# Design review: a minibinder against a Bacillota plasmid stabilization protein

The starting design is a 90-residue helical minibinder that rests its helices 2, 3 and 5 against a plasmid stabilization protein from Bacillota.

Target sequence: MNQNYKIVINKNALKFINKQDTQQRKRILSAIYGLPKGDVKKLKGNEYYRLRIGDIRVIFTKNDKELIILVIDIGNRGQVYEGL

Starting binder sequence: NEEEYEEIAYRLSKELSGIKKSFDEIFDRYVELSDKLENKYGARGLVKLLAELANGRYKELAKEVSKEDLKLEVELAVAGFQMAEIYRNQ

A model of the two together, with the target as the first chain:
């Protein structure tokens, strides 16, 4: 079922993206705006999901009633909570 | 007034969508507006407001934000849509 989610990127995630070079920023934004498609896992014990982009992890929530995805954190492996 | 908020959102969205901007201009404005609104309403508050706008809940918006802040929220939503249009088809 194809549904278009509105993507909201929070302040912390925007700071990370703004620090990246042009190639990496394009790669990250392309993957984010493709959500909920991609290398996605639901994290254990909470409402968060993780999108993997090579060594980068994007933590987000997904509200299926409002059709909104909120990106709450981005970082390299070990810099963001992924839940095990 | 619910109808007034809806008219503001509709007219402003249409006006802003007609203005050509570079990606860098869109992204810089998105960052600025996100920072300002998140600082005022909190991260969760901003998401709630954007959900209300996206779903046309102008009665709730009229209770929660001024007309001036509604305009900023609409501009943020339009910037987000414009970035999504650029990258969704990559």
């Amino acid at each position: 079922m194809n549904q278009n989610y509105k993507i909201v990127i929070n302040k912390n995630a925007l700071k990370f993206i703004n620090k990246q070079d042009t190639q990496q920023r394009k790669r990250i934004l392309s993957a984010i705006y493709g959500l909920p498609k991609g290398d996605v896992k639901k994290l254990k014990g909470n409402e968060y999901y993780r999108l993997r982009i090579g060594d980068i992890r994007v933590i987000f929530t997904k509200n299926d009633k409002e059709l909104i995805i909120l990106v709450i954190d981005i970082g390299n492996r070990g810099q963001v909570y992924e839940g095990l | 007034n619910e109808e007034e908020y809806e008219e503001i959102a509709y007219r402003l969205s249409k006006e802003l969508s007609g203005i050509k901007k570079s990606f860098d201009e869109i992204f810089d404005r998105y960052v600025e507006l996100s920072d300002k609104l998140e600082n005022k309403y909190g991260a969760r508050g901003l998401v709630k407001l954007l959900a209300e706008l996206a779903n046309g809940r102008y009665k709730e918006l009229a209770k929660e934000v001024s007309k001036e802040d509604l305009k900023l929220e609409v501009e943020l939503a339009v910037a987000g849509f414009q970035m999504a249009e650029i990258y969704r088809n990559q």

Binder helix 2 lays Phe23, Phe27, Tyr30 and Val31 across a nonpolar patch formed by target Leu14, Ile17 and Leu29, then meets target Lys11 with polar side chains. Helix 3 covers the target's strands around Val8, and helix 5 sits over target Tyr33. All structures and binding outcomes here are computed predictions, not measurements.

## Design 1: Phe27Ile/Ala51Arg/Met83Leu

With Phe27Ile/Ala51Arg/Met83Leu, predicted binding drops sharply from the start. Originally, Phe27 lies against target Leu14, Ile17 and Asn18, Ala51 against target Glu66, and Met83 against target Tyr33. The variant cannot be placed reliably, so its contacts are unknown and no single substitution can be blamed.

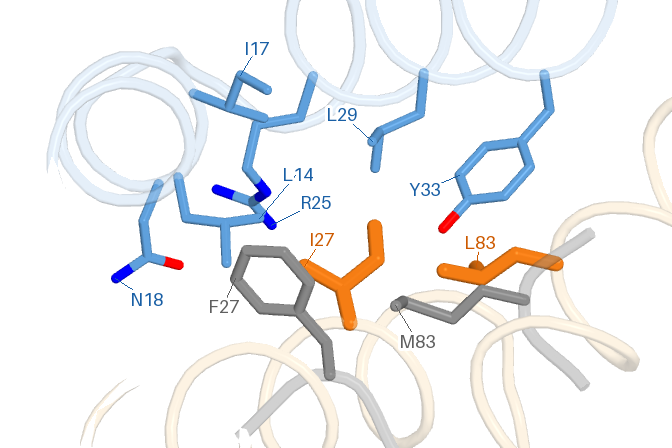
Phe27Ile and Met83Leu, with old side chains gray and new ones orange, beside target residues in blue, including Leu14, Ile17 and Tyr33. These views use one predicted model apiece and draw its polar contacts as dashes; a bond that most other predictions lack is treated as absent in the text.

## Design 2: Phe27Ser/Val31Leu/Arg88Tyr

Phe27Ser/Val31Leu/Arg88Tyr is flagged for a large predicted affinity loss. Phe27 and Val31 normally share target Leu14, while Arg88 only grazes target Tyr5 and Tyr33. No dependable complex emerges, but a small polar serine plausibly leaves the nonpolar patch uncovered.

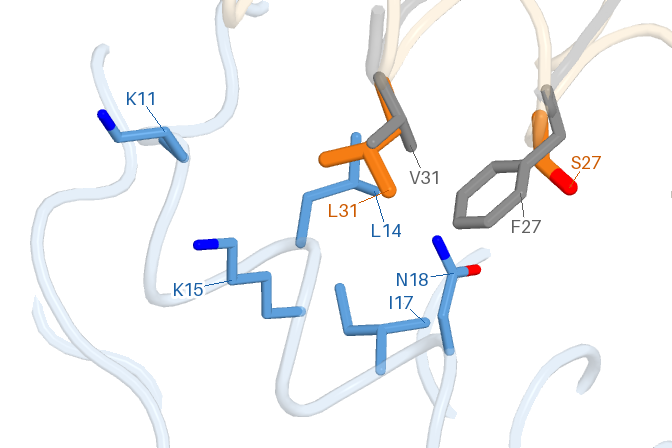
Phe27Ser and Val31Leu near target Leu14, Ile17 and Asn18.

## Design 3: Phe27Pro/Met83Phe/Tyr87Leu

In terms of modelled binding, Phe27Pro/Met83Phe/Tyr87Leu is a long step backward from the running best. It alters both the helix 2 packing and the residues covering target Tyr33, and the resulting arrangement is uncertain. Proline lacks a backbone amide hydrogen and may distort helix 2.

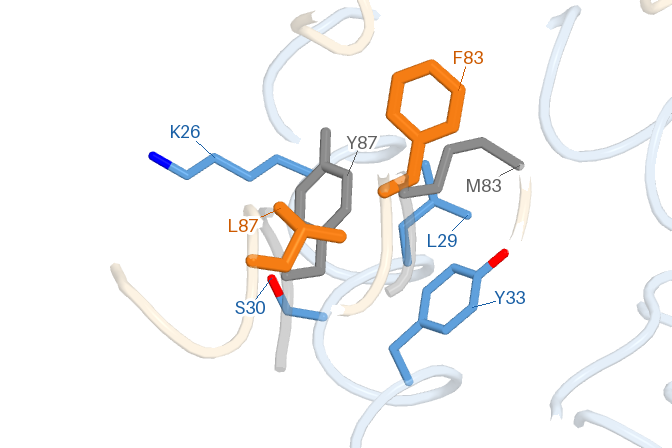
Tyr87Leu and Met83Phe, overlaid on the earlier design's pose, near target Leu29 and Tyr33.

## Design 4: Gly80Trp

On this prediction, Gly80Trp would make binding much weaker. Gly80 just brushes target Tyr33, and the tryptophan variant finds no convincing fit. There is probably too little room for a bulky ring where helix 5 approaches the target.

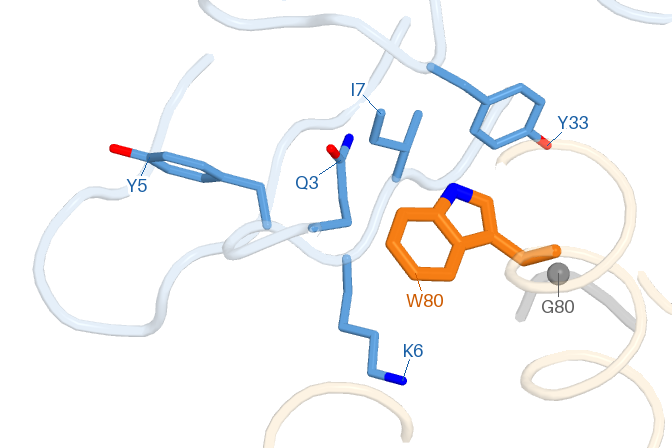
Gly80Trp beside target Tyr5, Ile7 and Tyr33.

## Design 5: Asp35Ser/Met83Phe/Tyr87Ile

Variant Asp35Ser/Met83Phe/Tyr87Ile is predicted to preserve affinity and is not carried forward. Ser35 gives up the salt bridge to target Lys11, Phe83 stays on target Tyr33, and Ile87 keeps target Leu29, Ser30 and Tyr33 but loses Lys26. New contacts elsewhere, including binder Phe23 on target Lys26, may compensate.

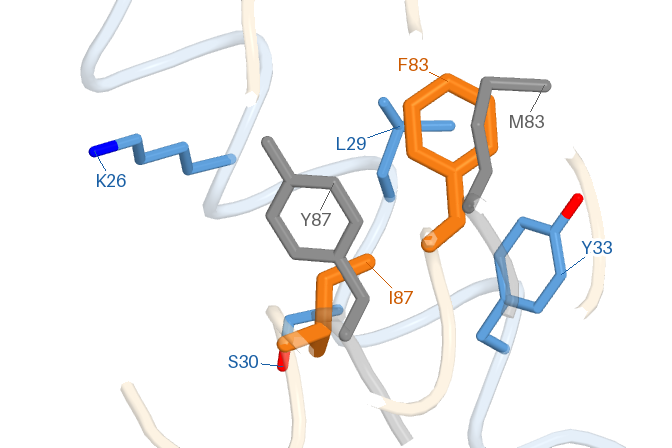
Tyr87Ile and Met83Phe with target Lys26, Leu29, Ser30 and Tyr33.

## Design 6: Phe27Leu/Asn55Glu

Incorporating Phe27Leu/Asn55Glu is expected to reduce affinity greatly. Asn55 originally hydrogen-bonds to target Glu66, so glutamate could bring like charges together while leucine thins the packing on target Leu14 and Ile17. There is no trustworthy geometry to confirm either effect.

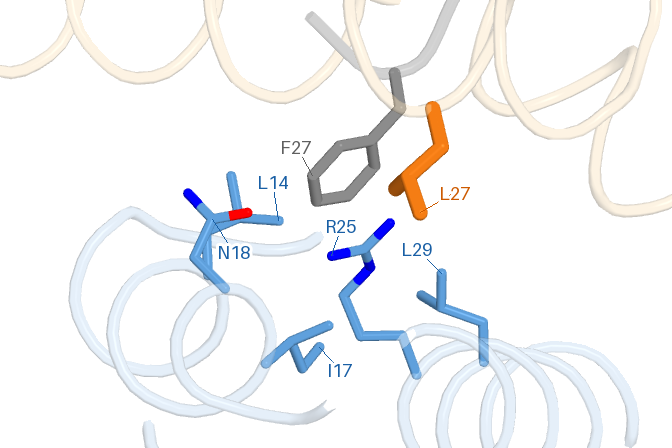
Phe27Leu among target Leu14, Ile17, Arg25 and Leu29.

## Design 7: Phe27Leu

With Phe27Leu alone, predicted binding goes down. Placement is again uncertain, but leucine presumably covers target Leu14, Ile17 and Asn18 less fully than the ring. The loss is milder than in design 6, suggesting that Asn55Glu adds its own penalty there.

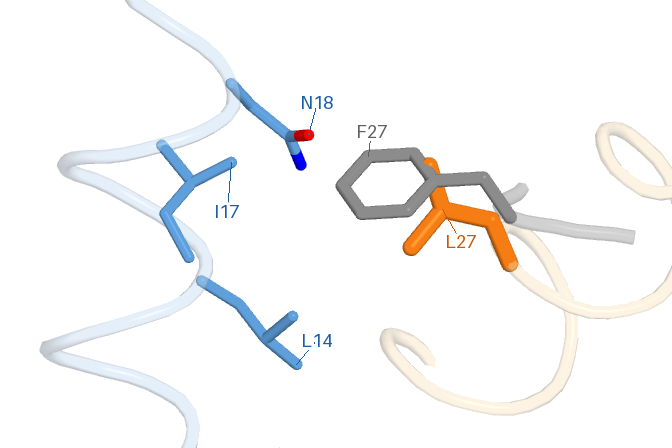
Phe27Leu facing target Leu14, Ile17 and Asn18.

## Design 8: Asp35Glu/Leu50Val

Asp35Glu/Leu50Val is flagged for a predicted affinity gain and replaces the start as the running best. Glu35 loses the salt bridge to target Lys11, while the smaller Val50 stays on target Val8. These local contacts do not explain the gain. The binder may settle differently, since its Ser34 and Arg88 now hydrogen-bond to the backbones of target Ile9 and Tyr33, respectively.

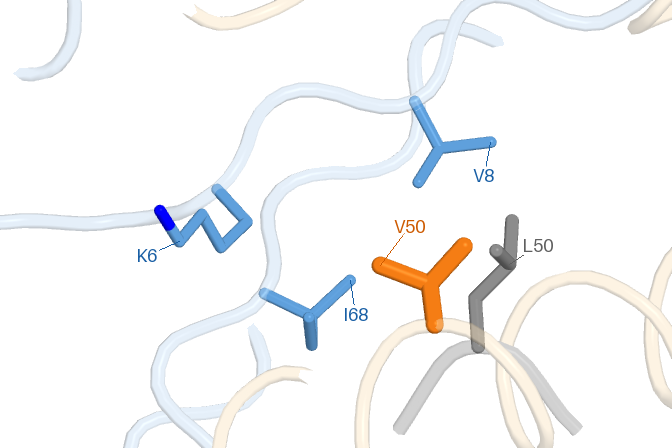
Leu50Val near target Lys6, Val8 and Ile68.

## Design 9: Phe23Ser/Phe27Ala/Arg57Gln

In terms of computed binding, Phe23Ser/Phe27Ala/Arg57Gln falls far behind the running best. It removes the rings that meet target Leu29 and the charge that pairs with target Glu66. No reliable bound structure results, possibly because packing and charge pairing are weakened together.

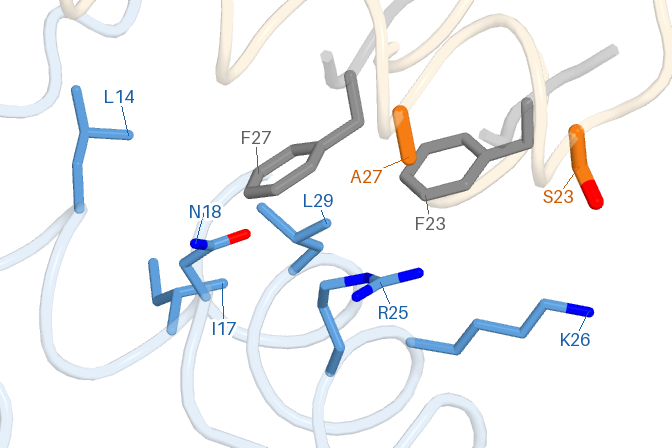
Phe27Ala and Phe23Ser near target Leu14, Ile17 and Leu29.

## Design 10: Phe27Ile/Arg57Ala

On this prediction, Phe27Ile/Arg57Ala would make binding far weaker. Alanine cannot keep the salt bridge to target Glu66, and isoleucine may not span target Leu14 to Leu29 as Phe27 does. The new contacts are unresolved, and the two effects cannot be separated.

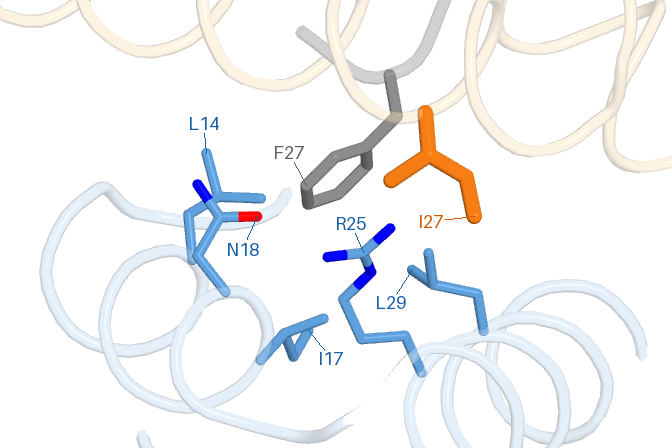
Phe27Ile with target Leu14, Ile17, Arg25 and Leu29.

## Design 11: Ser34Ile

Variant Ser34Ile is predicted to enhance affinity greatly and becomes the running best. Serine's hydrogen bond to the backbone of target Ile9 gives way to isoleucine packing against target Asn10, Lys11 and Leu14. Binder Val50 also reaches target Ile68, while Arg88 loses its packing on target Tyr33. Burying more nonpolar surface around target Leu14 apparently outweighs the lost hydrogen bond.

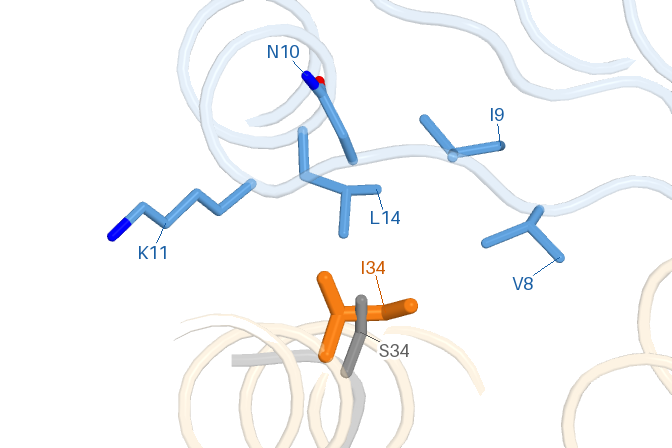
Ser34Ile beside target Ile9, Asn10, Lys11 and Leu14.

## Design 12: Phe27Leu/Leu46Arg/Ala54Asp

Incorporating Phe27Leu/Leu46Arg/Ala54Asp is expected to cut affinity severely. Besides shrinking Phe27, it puts charges where Leu46 skims target Val8 and Ala54 rests on target Lys6. Partly burying those charges could be costly, though the modelled complex is too uncertain to tell.

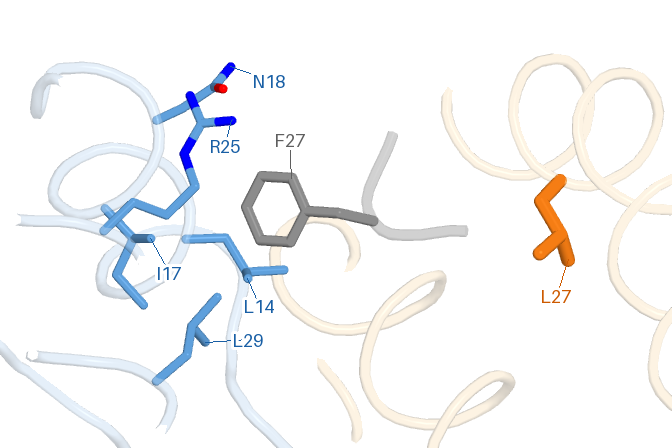
Phe27Leu, overlaid on the earlier design's pose, near target Leu14, Ile17 and Leu29.

## Design 13: Phe27Thr

With Phe27Thr, computed binding falls. Phenylalanine reaches target Leu14, Ile17, Arg25 and Leu29, whereas threonine makes no consistent contact with the target. It is probably too short and polar to fill this space.

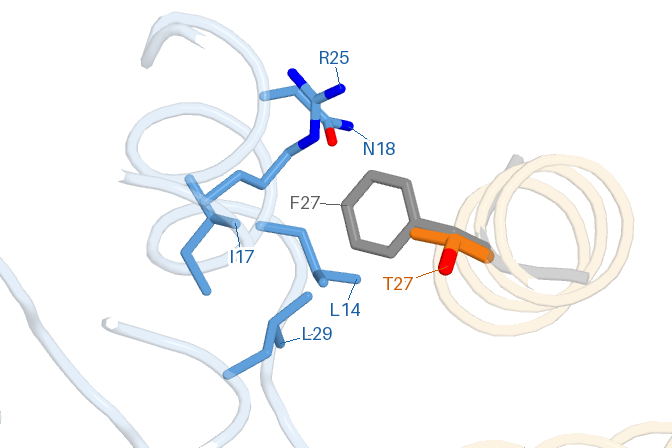
Phe27Thr facing target Leu14, Ile17, Arg25 and Leu29.

## Design 14: Phe27Leu/Tyr87Phe

Phe27Leu/Tyr87Phe is flagged as about neutral for predicted affinity and is not kept. Leu27 retains target Arg25 and Leu29 but loses Leu14 and Ile17. Phe87 keeps tyrosine's contacts, suggesting that the hydroxyl is dispensable. Leucine may be tolerated here, unlike in design 7, because Ile34 now helps cover target Leu14 or because Phe87 offsets the cost.

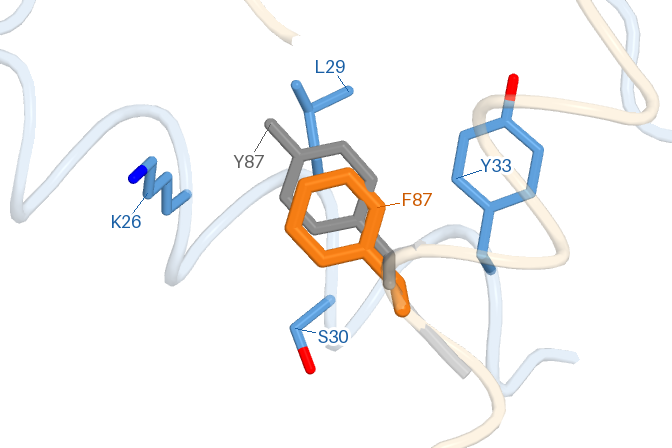
Tyr87Phe with target Lys26, Leu29, Ser30 and Tyr33.

## Design 15: Val47Ala/Phe81Asp/Tyr87Val

In terms of predicted binding, Val47Ala/Phe81Asp/Tyr87Val improves on the running best and is carried forward. Ala47 keeps target Leu70 but releases Ile68. Asp81 forms a salt bridge with target Lys6, where phenylalanine has no lasting contact, and Val87 still meets target Lys26, Leu29, Ser30 and Tyr33. Smaller side chains may let the binder seat more closely, as its Asp24 gains a hydrogen bond to target Thr22 and a salt bridge to target Arg25.

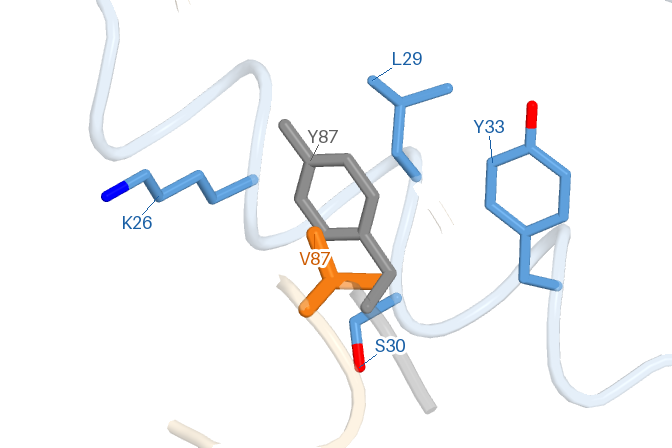
Tyr87Val beside target Lys26, Leu29, Ser30 and Tyr33.

## Design 16: Glu38Gln

On this prediction, Glu38Gln would leave binding about the same, so Glu38 stays. Both side chains lie against target Asn10 and Lys11 and hydrogen-bond to that lysine's backbone. Reach and hydrogen bonding seem to matter more than charge.

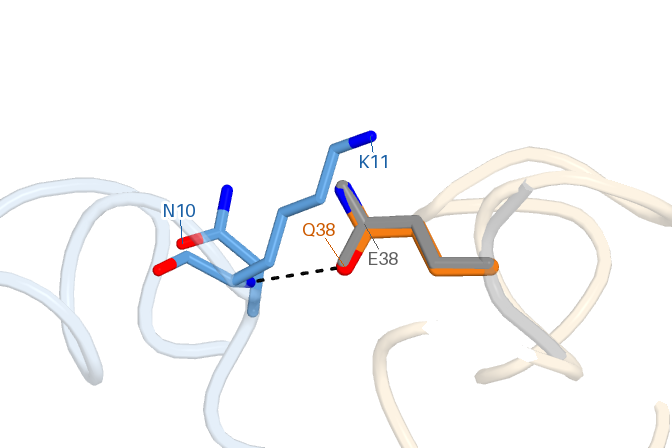
Glu38Gln next to target Asn10 and Lys11.

## Design 17: Asp81Phe

Variant Asp81Phe is computed to preserve affinity, and the running best keeps Asp81. Restoring phenylalanine removes the salt bridge to target Lys6 and puts no stable contact in its place. The gain in design 15 therefore probably comes from Val47Ala, Tyr87Val or both.

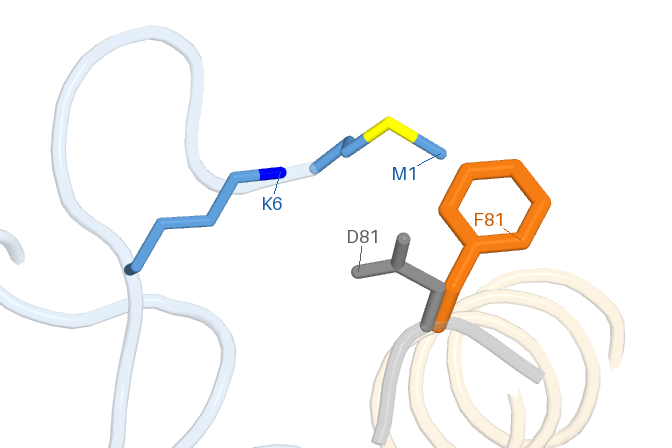
Asp81Phe near target Met1 and Lys6.

## Design 18: Tyr30Thr/Glu38Asn/Ala51Ile

Incorporating Tyr30Thr/Glu38Asn/Ala51Ile is expected to reduce affinity sharply. The shorter Thr30 and Asn38 lose the hydrogen bonds to the backbones of target Ile9 and Lys11, and only graze target Leu14 and Lys11, respectively. Ile51 presses on target Glu66 and Ile68, which alanine scarcely reaches. Binder Ile34 and Glu35 also lose target Lys11, suggesting that helix 2 loosens, though no single cause is isolated.

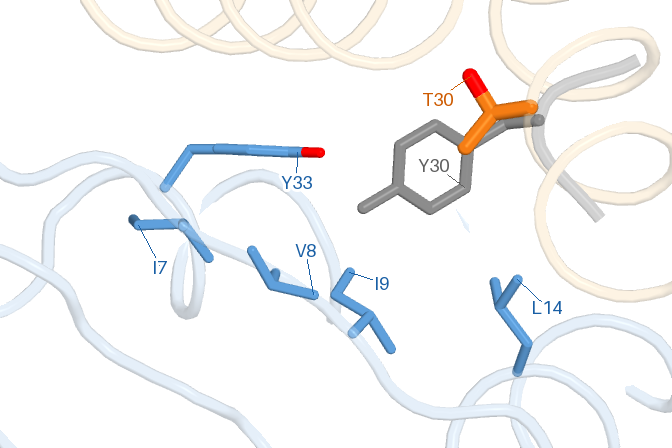
Tyr30Thr among target Ile9, Leu14 and Tyr33.

## The best design overall

Design 15 ranks highest, with predicted binding far better than the start. It carries Ser34Ile/Asp35Glu/Val47Ala/Leu50Val/Phe81Asp/Tyr87Val, and its interface is modelled with confidence.

Final binder sequence: NEEEYEEIAYRLSKELSGIKKSFDEIFDRYVELIEKLENKYGARGLAKLVAELANGRYKELAKEVSKEDLKLEVELAVAGDQMAEIVRNQ

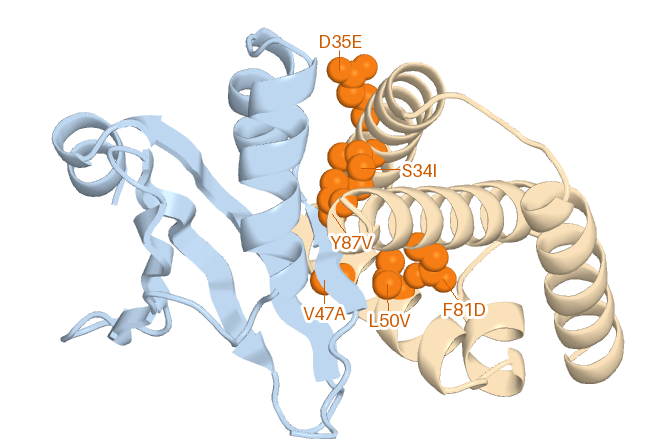
The final complex, with the target pale blue, the binder pale orange and side chains that differ from the start as orange spheres.

## What this target wants from a binder

The predictions favor broad nonpolar coverage of target Leu14, Ile17 and Leu29 by binder helix 2. Isoleucine at binder position 34 gives the clearest single gain. Phenylalanine is the safest choice at 27, where leucine is tolerated only in a design that also has Ile34 and Phe87. Phe23 and Tyr30 look worth keeping, though each is changed only alongside other residues. Position 38 accepts glutamate or glutamine, both long enough to reach the target backbone.

On binder helices 3 and 5, the predictions favor compact nonpolar residues such as Ala47, Val50 and Val87, with glycine at 80. Binder Asn55 and Arg57 appear to suit target Glu66, whereas salt bridges from binder positions 35 and 81 seem optional. The predictions argue against bulk at 80, against small polar residues or proline at 27 and, more tentatively, against an acid at 55 or new charges at 46 and 54.